Interviewer: The target is the sulfurtransferase complex subunit TusB: MLHTISTANQSIVDTQLISQQDAVLFWQNGVIIALQDNPLLNEIIKKTAHCYIIDNDIQARGLQPFIDPRVKIINMQQAVELTAINYPQMNWQ

The starting binder is a nanobody, numbered sequentially along its chain: QVQLQESGGGLVQAGGSLRLSCAASGRSVTVYLMGWFRQAPGKEREFVAAIERFSDDTKYVDSVKGRFTISRDNSKNTVYLEMNSLKPEDTAVYYCGALRGFPVETDRPEDYNYWGQGTQVTVSS

A model of the two together, with the target as the first chain:
Amino acid sequence: MLHTISTANQSIVDTQLISQQDAVLFWQNGVIIALQDNPLLNEIIKKTAHCYIIDNDIQARGLQPFIDPRVKIINMQQAVELTAINYPQMNWQ
Amino acid sequence: QVQLQESGGGLVQAGGSLRLSCAASGRSVTVYLMGWFRQAPGKEREFVAAIERFSDDTKYVDSVKGRFTISRDNSKNTVYLEMNSLKPEDTAVYYCGALRGFPVETDRPEDYNYWGQGTQVTVSS
């Protein structure tokens, strides 16, 4: 299952719904969660190694040097393709 | 959906080398976990190598480690299997597969969603 996180509000994400066979995409304001030392990110990484973030949204916020290196940076084209082939999705917004 | 076409198979002497190509169309190979499998006559399709989506992380079956190299050229939308030090037991039809999900195990052919037609590799003694 693909989880998308588009909000900085950490309280809405339930990591018990994330399994080792899932992936997580951080985009829009959700990129804030993928900053180094964020406690929610540390929980998510324990659940799955498949963590992605859109380069456009980190560049727009000037955050690239602060993104946790365990999160893989992808471009918009790759994110569009990833979301197009993976369904159903869980959207945390 | 993605269409896959293998090429580069043939007859080669033991100790020789071949490079297989898996050309993709319809969608980028980078969005899939891409794998090579092989099938000898009367045997099940077995895992050879895989390359992870969006990265250069790779996995190999033990019998080919140090001899085979999987790689990807995103500009050509193509995955390669470079086979060196070939042995008669490497004789098989080689298949390229694409996997869209995120299973824990990446070496099971039943989890792959798209396949090429296969290319024959024959290694003579």

Where do they meet?

Designer: The site combines the target's helical residues Q78, E81, L82 and I85, strand residues A23, Y52 and I74, and loop residues Q20, H50 and N86. The nanobody brings R27, V31 and Y32 from CDR1, F54 from CDR2, and R100, F102 and V104 from CDR3. Every structure and outcome here is a model's estimate, and none is a measurement.

Interviewer: What does the binder mutation F102Y do?

Designer: It is predicted to bind far worse. F102 rests against the target's A23, H50, L82 and N86, but with tyrosine the model cannot place the binder reliably. The hydroxyl at the ring's tip may lack room or a partner there.

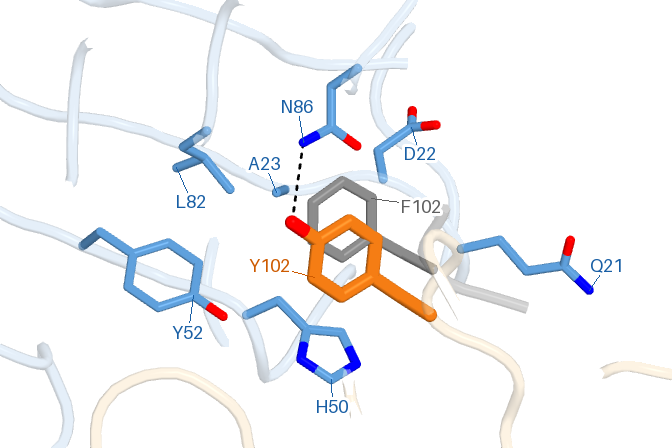
F102Y near target Q21, A23, H50, Y52, L82 and N86, with the old side chain gray, the new one orange and target residues blue. Each close-up shows one of several predicted models, with close polar atoms joined by dashes; the text goes by what most predictions agree on, which may be fewer bonds.

Interviewer: How about R27Y with T58A?

Designer: The pair underperforms badly in silico. R27 lies against the target's I85, while T58 in CDR2 makes no lasting contact. The variant has no dependable pose, and this trial cannot separate the two mutations.

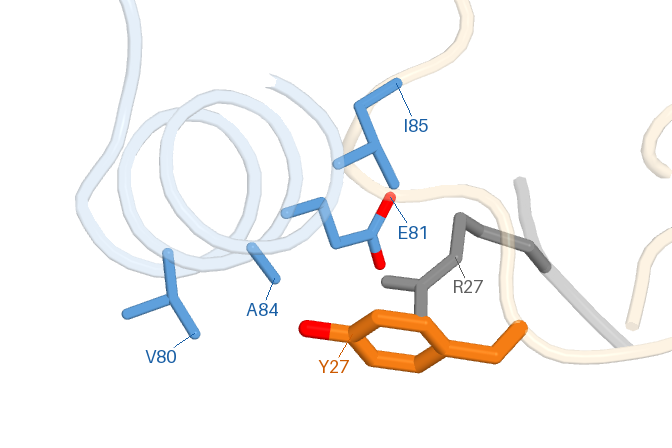
R27Y, overlaid on the earlier pose, with target V80, E81, A84 and I85.

Interviewer: And V104L?

Designer: It ranks about level, so the starting design remains the baseline. Leucine touches the target's Q20 as valine does, and the binder's F102 picks up Y52, without evident benefit.

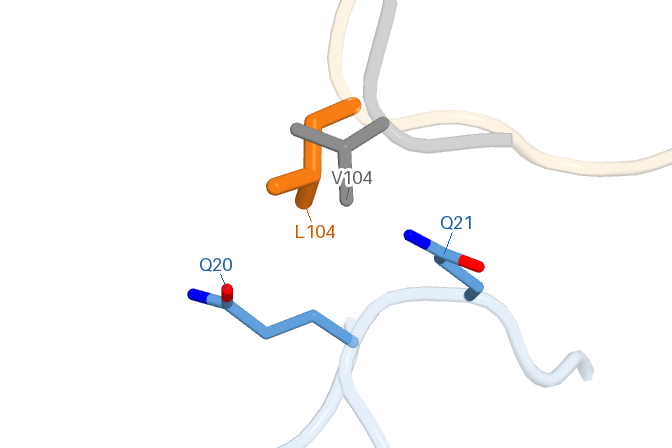
V104L with target Q20 and Q21.

Interviewer: What about T30I together with V104I?

Designer: That is a better predicted binder, and it becomes the baseline. T30 only grazes the target's Q78, whereas the larger, nonpolar isoleucine settles against it. I104 reaches Q21 as well as Q20. The binder's S28 also gains hydrogen bonds to E81, including through its backbone, and F102 meets Q21. Closer packing in both loops may explain the gain, but neither mutation can claim it alone.

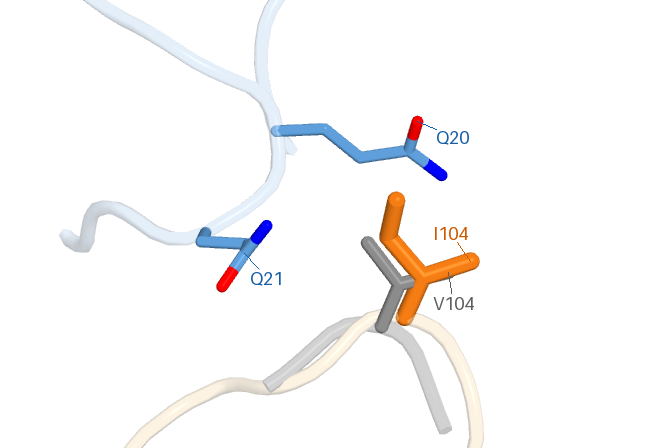
V104I with target Q20 and Q21.

Interviewer: What happens with Y32F?

Designer: It is predicted to be harmless, with no gain, and is not kept. Either ring leans on the target's I85, so the hydroxyl seems dispensable.

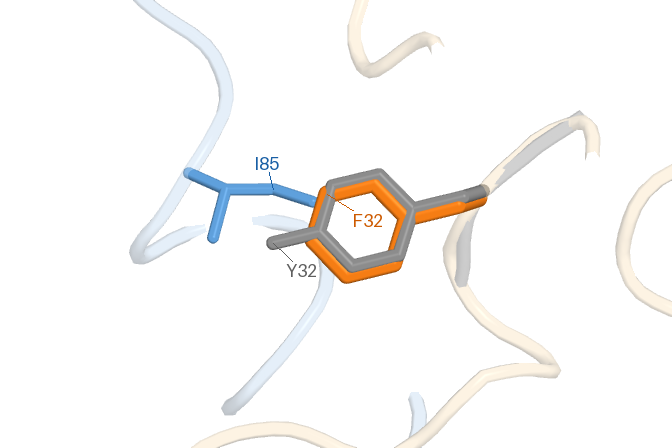
Y32F with target I85.

Interviewer: And R53W plus F102N?

Designer: They rank far worse. R53 in CDR2 only brushes the target's H50, Y52 and K72, while F102 sits against Q21, A23, H50 and N86. No reliable pose remains. Trading a broad ring for a small polar amide could cost that packing, though the bulky tryptophan could also be responsible.

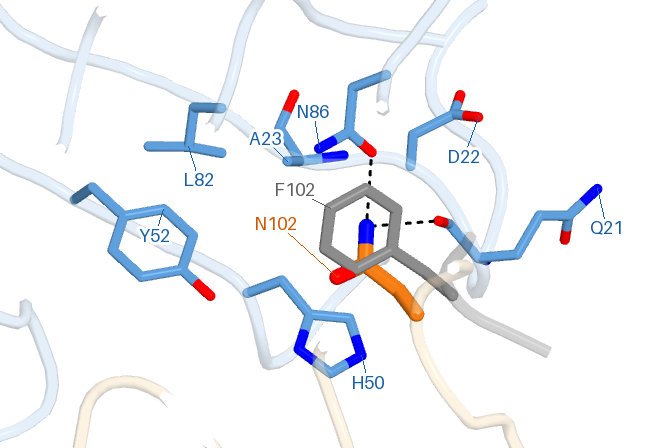
F102N with target Q21, A23, H50, Y52, L82 and N86.

Interviewer: What does T58A do by itself?

Designer: The ranking hardly moves, and the baseline stays. Neither threonine nor alanine holds a contact with the target. That points toward R27Y in the earlier pair, although the baseline has since changed.

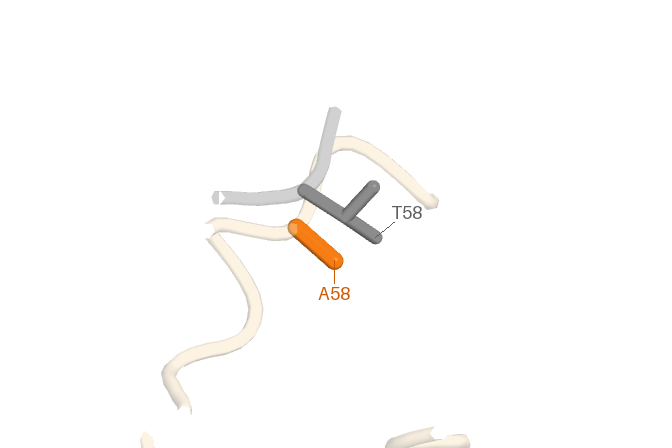
T58A, with no target residue near enough to draw.

Interviewer: How does F102L fare?

Designer: It is a much poorer predicted binder. The ring's contacts with the target's Q21, A23, H50 and N86 give way to an uncertain pose. Leucine is hydrophobic too, so I infer that this spot needs a broad, flat surface as well.

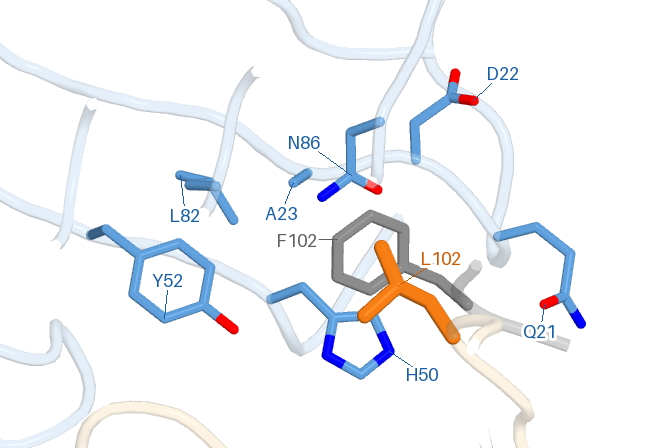
F102L with target Q21, A23, H50, Y52, L82 and N86.

Interviewer: What about F54Y with R100Y?

Designer: Together they are predicted to be very harmful. F54 nestles among the target's Y52, I74, Q78 and L82, and R100 hydrogen-bonds to the backbone of I85. With both tyrosines the model finds no convincing placement, and either could be the cause.

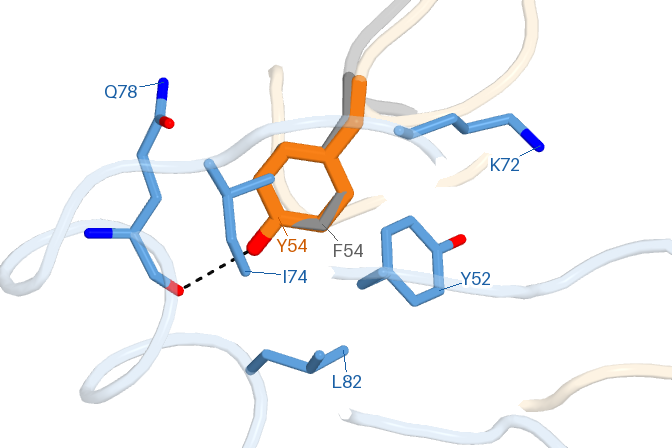
F54Y with target Y52, K72, I74, Q78 and L82.

Interviewer: And R100L?

Designer: It ranks much worse. Leucine gives up arginine's hydrogen bond to the target's I85 backbone and simply presses against that residue. Those contacts alone do not establish why the drop is so large.

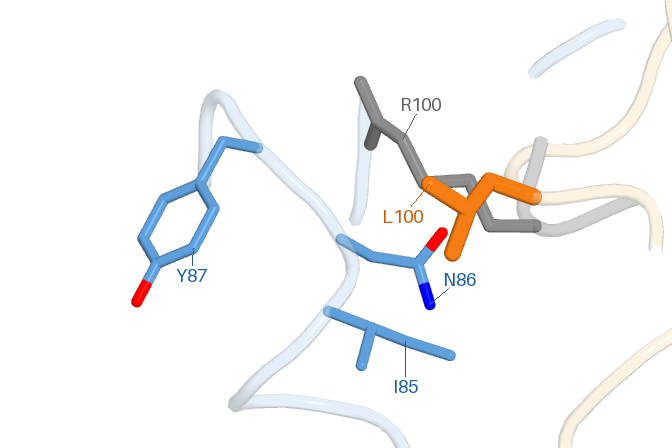
R100L with target I85, N86 and Y87.

Interviewer: What does R100A give?

Designer: It outperforms the baseline in silico and replaces it. Alanine also trades the hydrogen bond for contact with the target's I85, so losing that bond cannot by itself explain leucine's result. Perhaps a methyl group fits easily where flexible arginine has to adapt and branched leucine cannot.

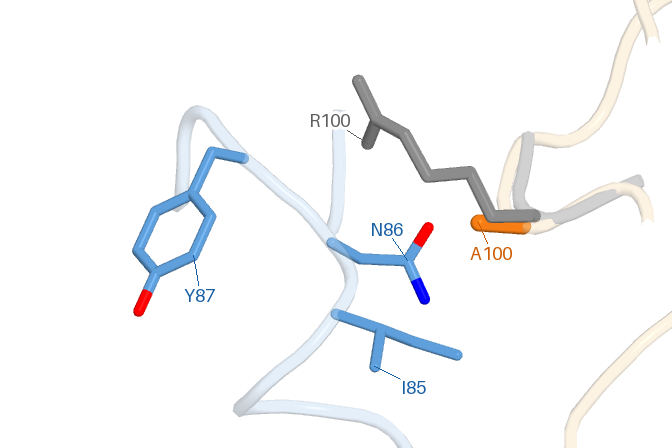
R100A with target I85, N86 and Y87.

Interviewer: How about R27Y alone?

Designer: It is predicted to bind far worse. R27 touches the target's I85, but Y27 keeps no consistent contact, and the nanobody takes a different pose. On this baseline, the swap seems to unsettle the whole arrangement.

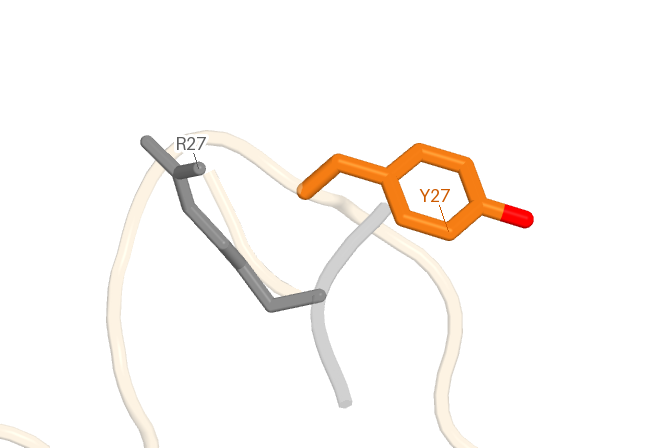
R27Y with the two binders overlaid and no target residue near enough to draw.

Interviewer: And Y32F on the current baseline?

Designer: Again it ranks about the same and is left out. The ring stays on the target's I85 with or without its hydroxyl.

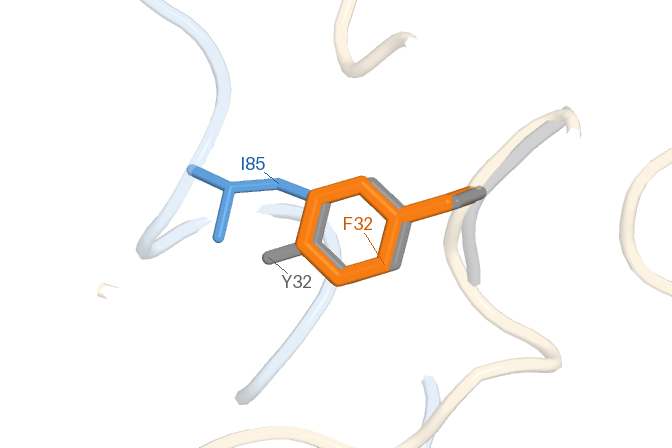
Y32F beside target I85.

Interviewer: What about I104L?

Designer: The prediction is essentially unchanged, so isoleucine stays. Both side chains cover the target's Q20 and Q21, and the binder's R53 loses its contact with Y52 at no apparent cost. Position 104 seems tolerant of different branching.

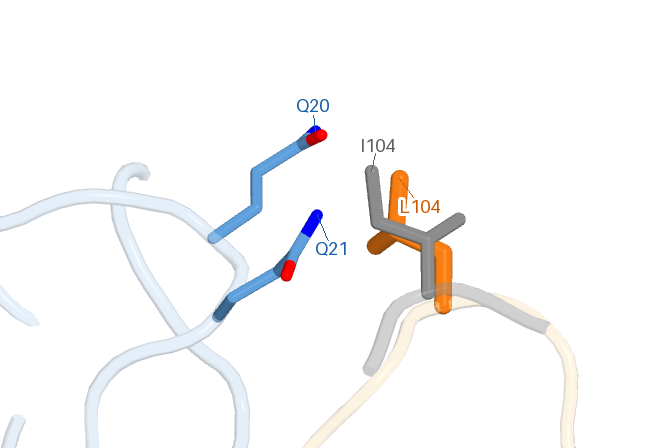
I104L with target Q20 and Q21.

Interviewer: What does F54Y do alone?

Designer: It underperforms heavily in silico. Tyrosine keeps the target's Y52, I74 and Q78 and even hydrogen-bonds to the Q78 backbone, but it loses L82. The binder's V31 takes up L82, while R53 leaves Y52. The hydroxyl may displace the ring from a largely nonpolar seat, and a new hydrogen bond need not repay that. This mutation could be enough to explain the earlier result with R100Y.

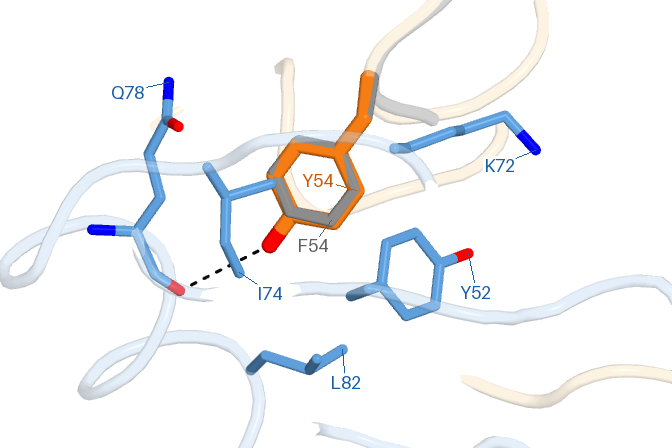
F54Y among target Y52, K72, I74, Q78 and L82.

Interviewer: And F102W?

Designer: It is predicted to be helpful and joins the baseline. On this background, phenylalanine touches the target's Q21, A23, H50, Y52 and N86. Tryptophan gives up Q21, keeps the others, adds L2 and L82, and hydrogen-bonds to Y52, while the binder's R53 loses contact with Y52. The larger ring probably fills the space more fully, with its NH placed differently from tyrosine's hydroxyl.

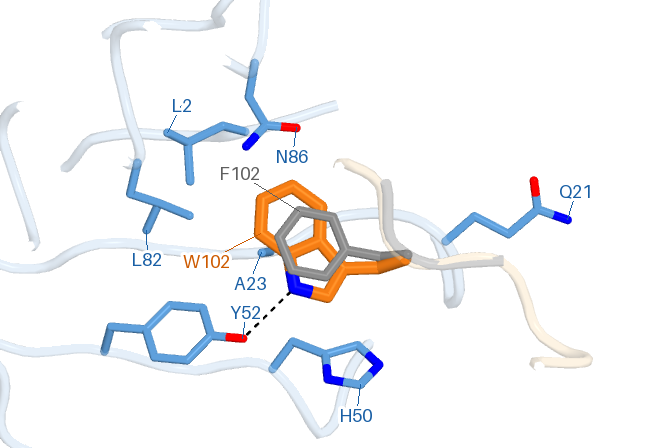
F102W with target L2, Q21, A23, H50, Y52, L82 and N86.

Interviewer: What about R27Y with Y32F?

Designer: The pair ranks better and is carried forward. Where arginine touches only the target's I85, Y27 spreads along the helix over E81, A84 and I85. F32 keeps the I85 contact, and the binder's V31 gains Q78. Since R27Y alone is strongly unfavorable in the earlier prediction, context seems decisive. F32, W102 or both may let the tyrosine settle, but no trial separates those possibilities.

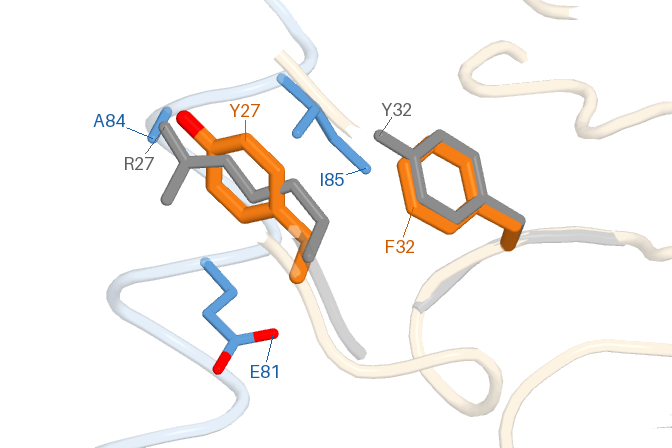
R27Y and Y32F with target E81, A84 and I85.

Interviewer: Which design comes out best overall?

Designer: That one, carrying R27Y, T30I, Y32F, R100A, F102W and V104I. It is a far better predicted binder than the start, with a confidently modelled interface.

Its sequence is: QVQLQESGGGLVQAGGSLRLSCAASGYSVIVFLMGWFRQAPGKEREFVAAIERFSDDTKYVDSVKGRFTISRDNSKNTVYLEMNSLKPEDTAVYYCGALAGWPIETDRPEDYNYWGQGTQVTVSS

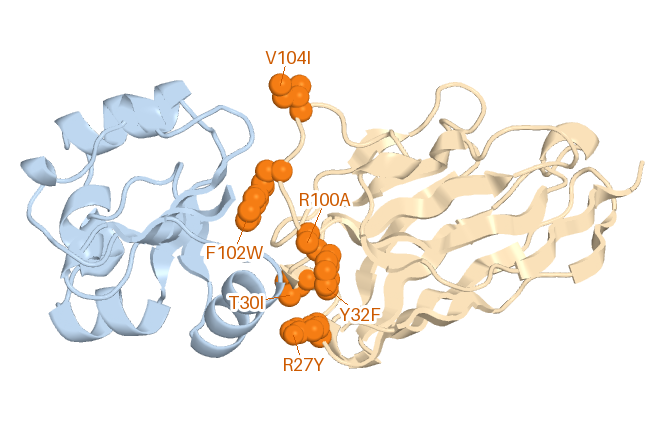
The whole final complex, with the target pale blue, the binder pale orange and side chains that differ from the start as orange spheres.

Interviewer: So what does this target want from a binder?

Designer: The predictions favor two aromatic anchors. One is phenylalanine at binder position 54, against the target's Y52, I74, Q78 and L82. The other is tryptophan at 102, spanning L2, A23, H50, Y52, L82 and N86 and hydrogen-bonding to Y52.

They also favor covering the target's helix with CDR1: Y27 over E81, A84 and I85, I30 on Q78, V31 on Q78, E81 and I85, and a ring at 32 on I85, with S28 hydrogen-bonding to E81. In CDR3, a small alanine suits position 100, where it touches I85 and its backbone hydrogen-bonds to N86. Valine, leucine or isoleucine can serve at 104, beside Q20.

The predictions argue against tyrosine at 54 or 102, leucine at 100 or 102, and adding Y27 without the accompanying F32 and W102. Here, well-fitted packing appears to matter more than an extra hydrogen bond.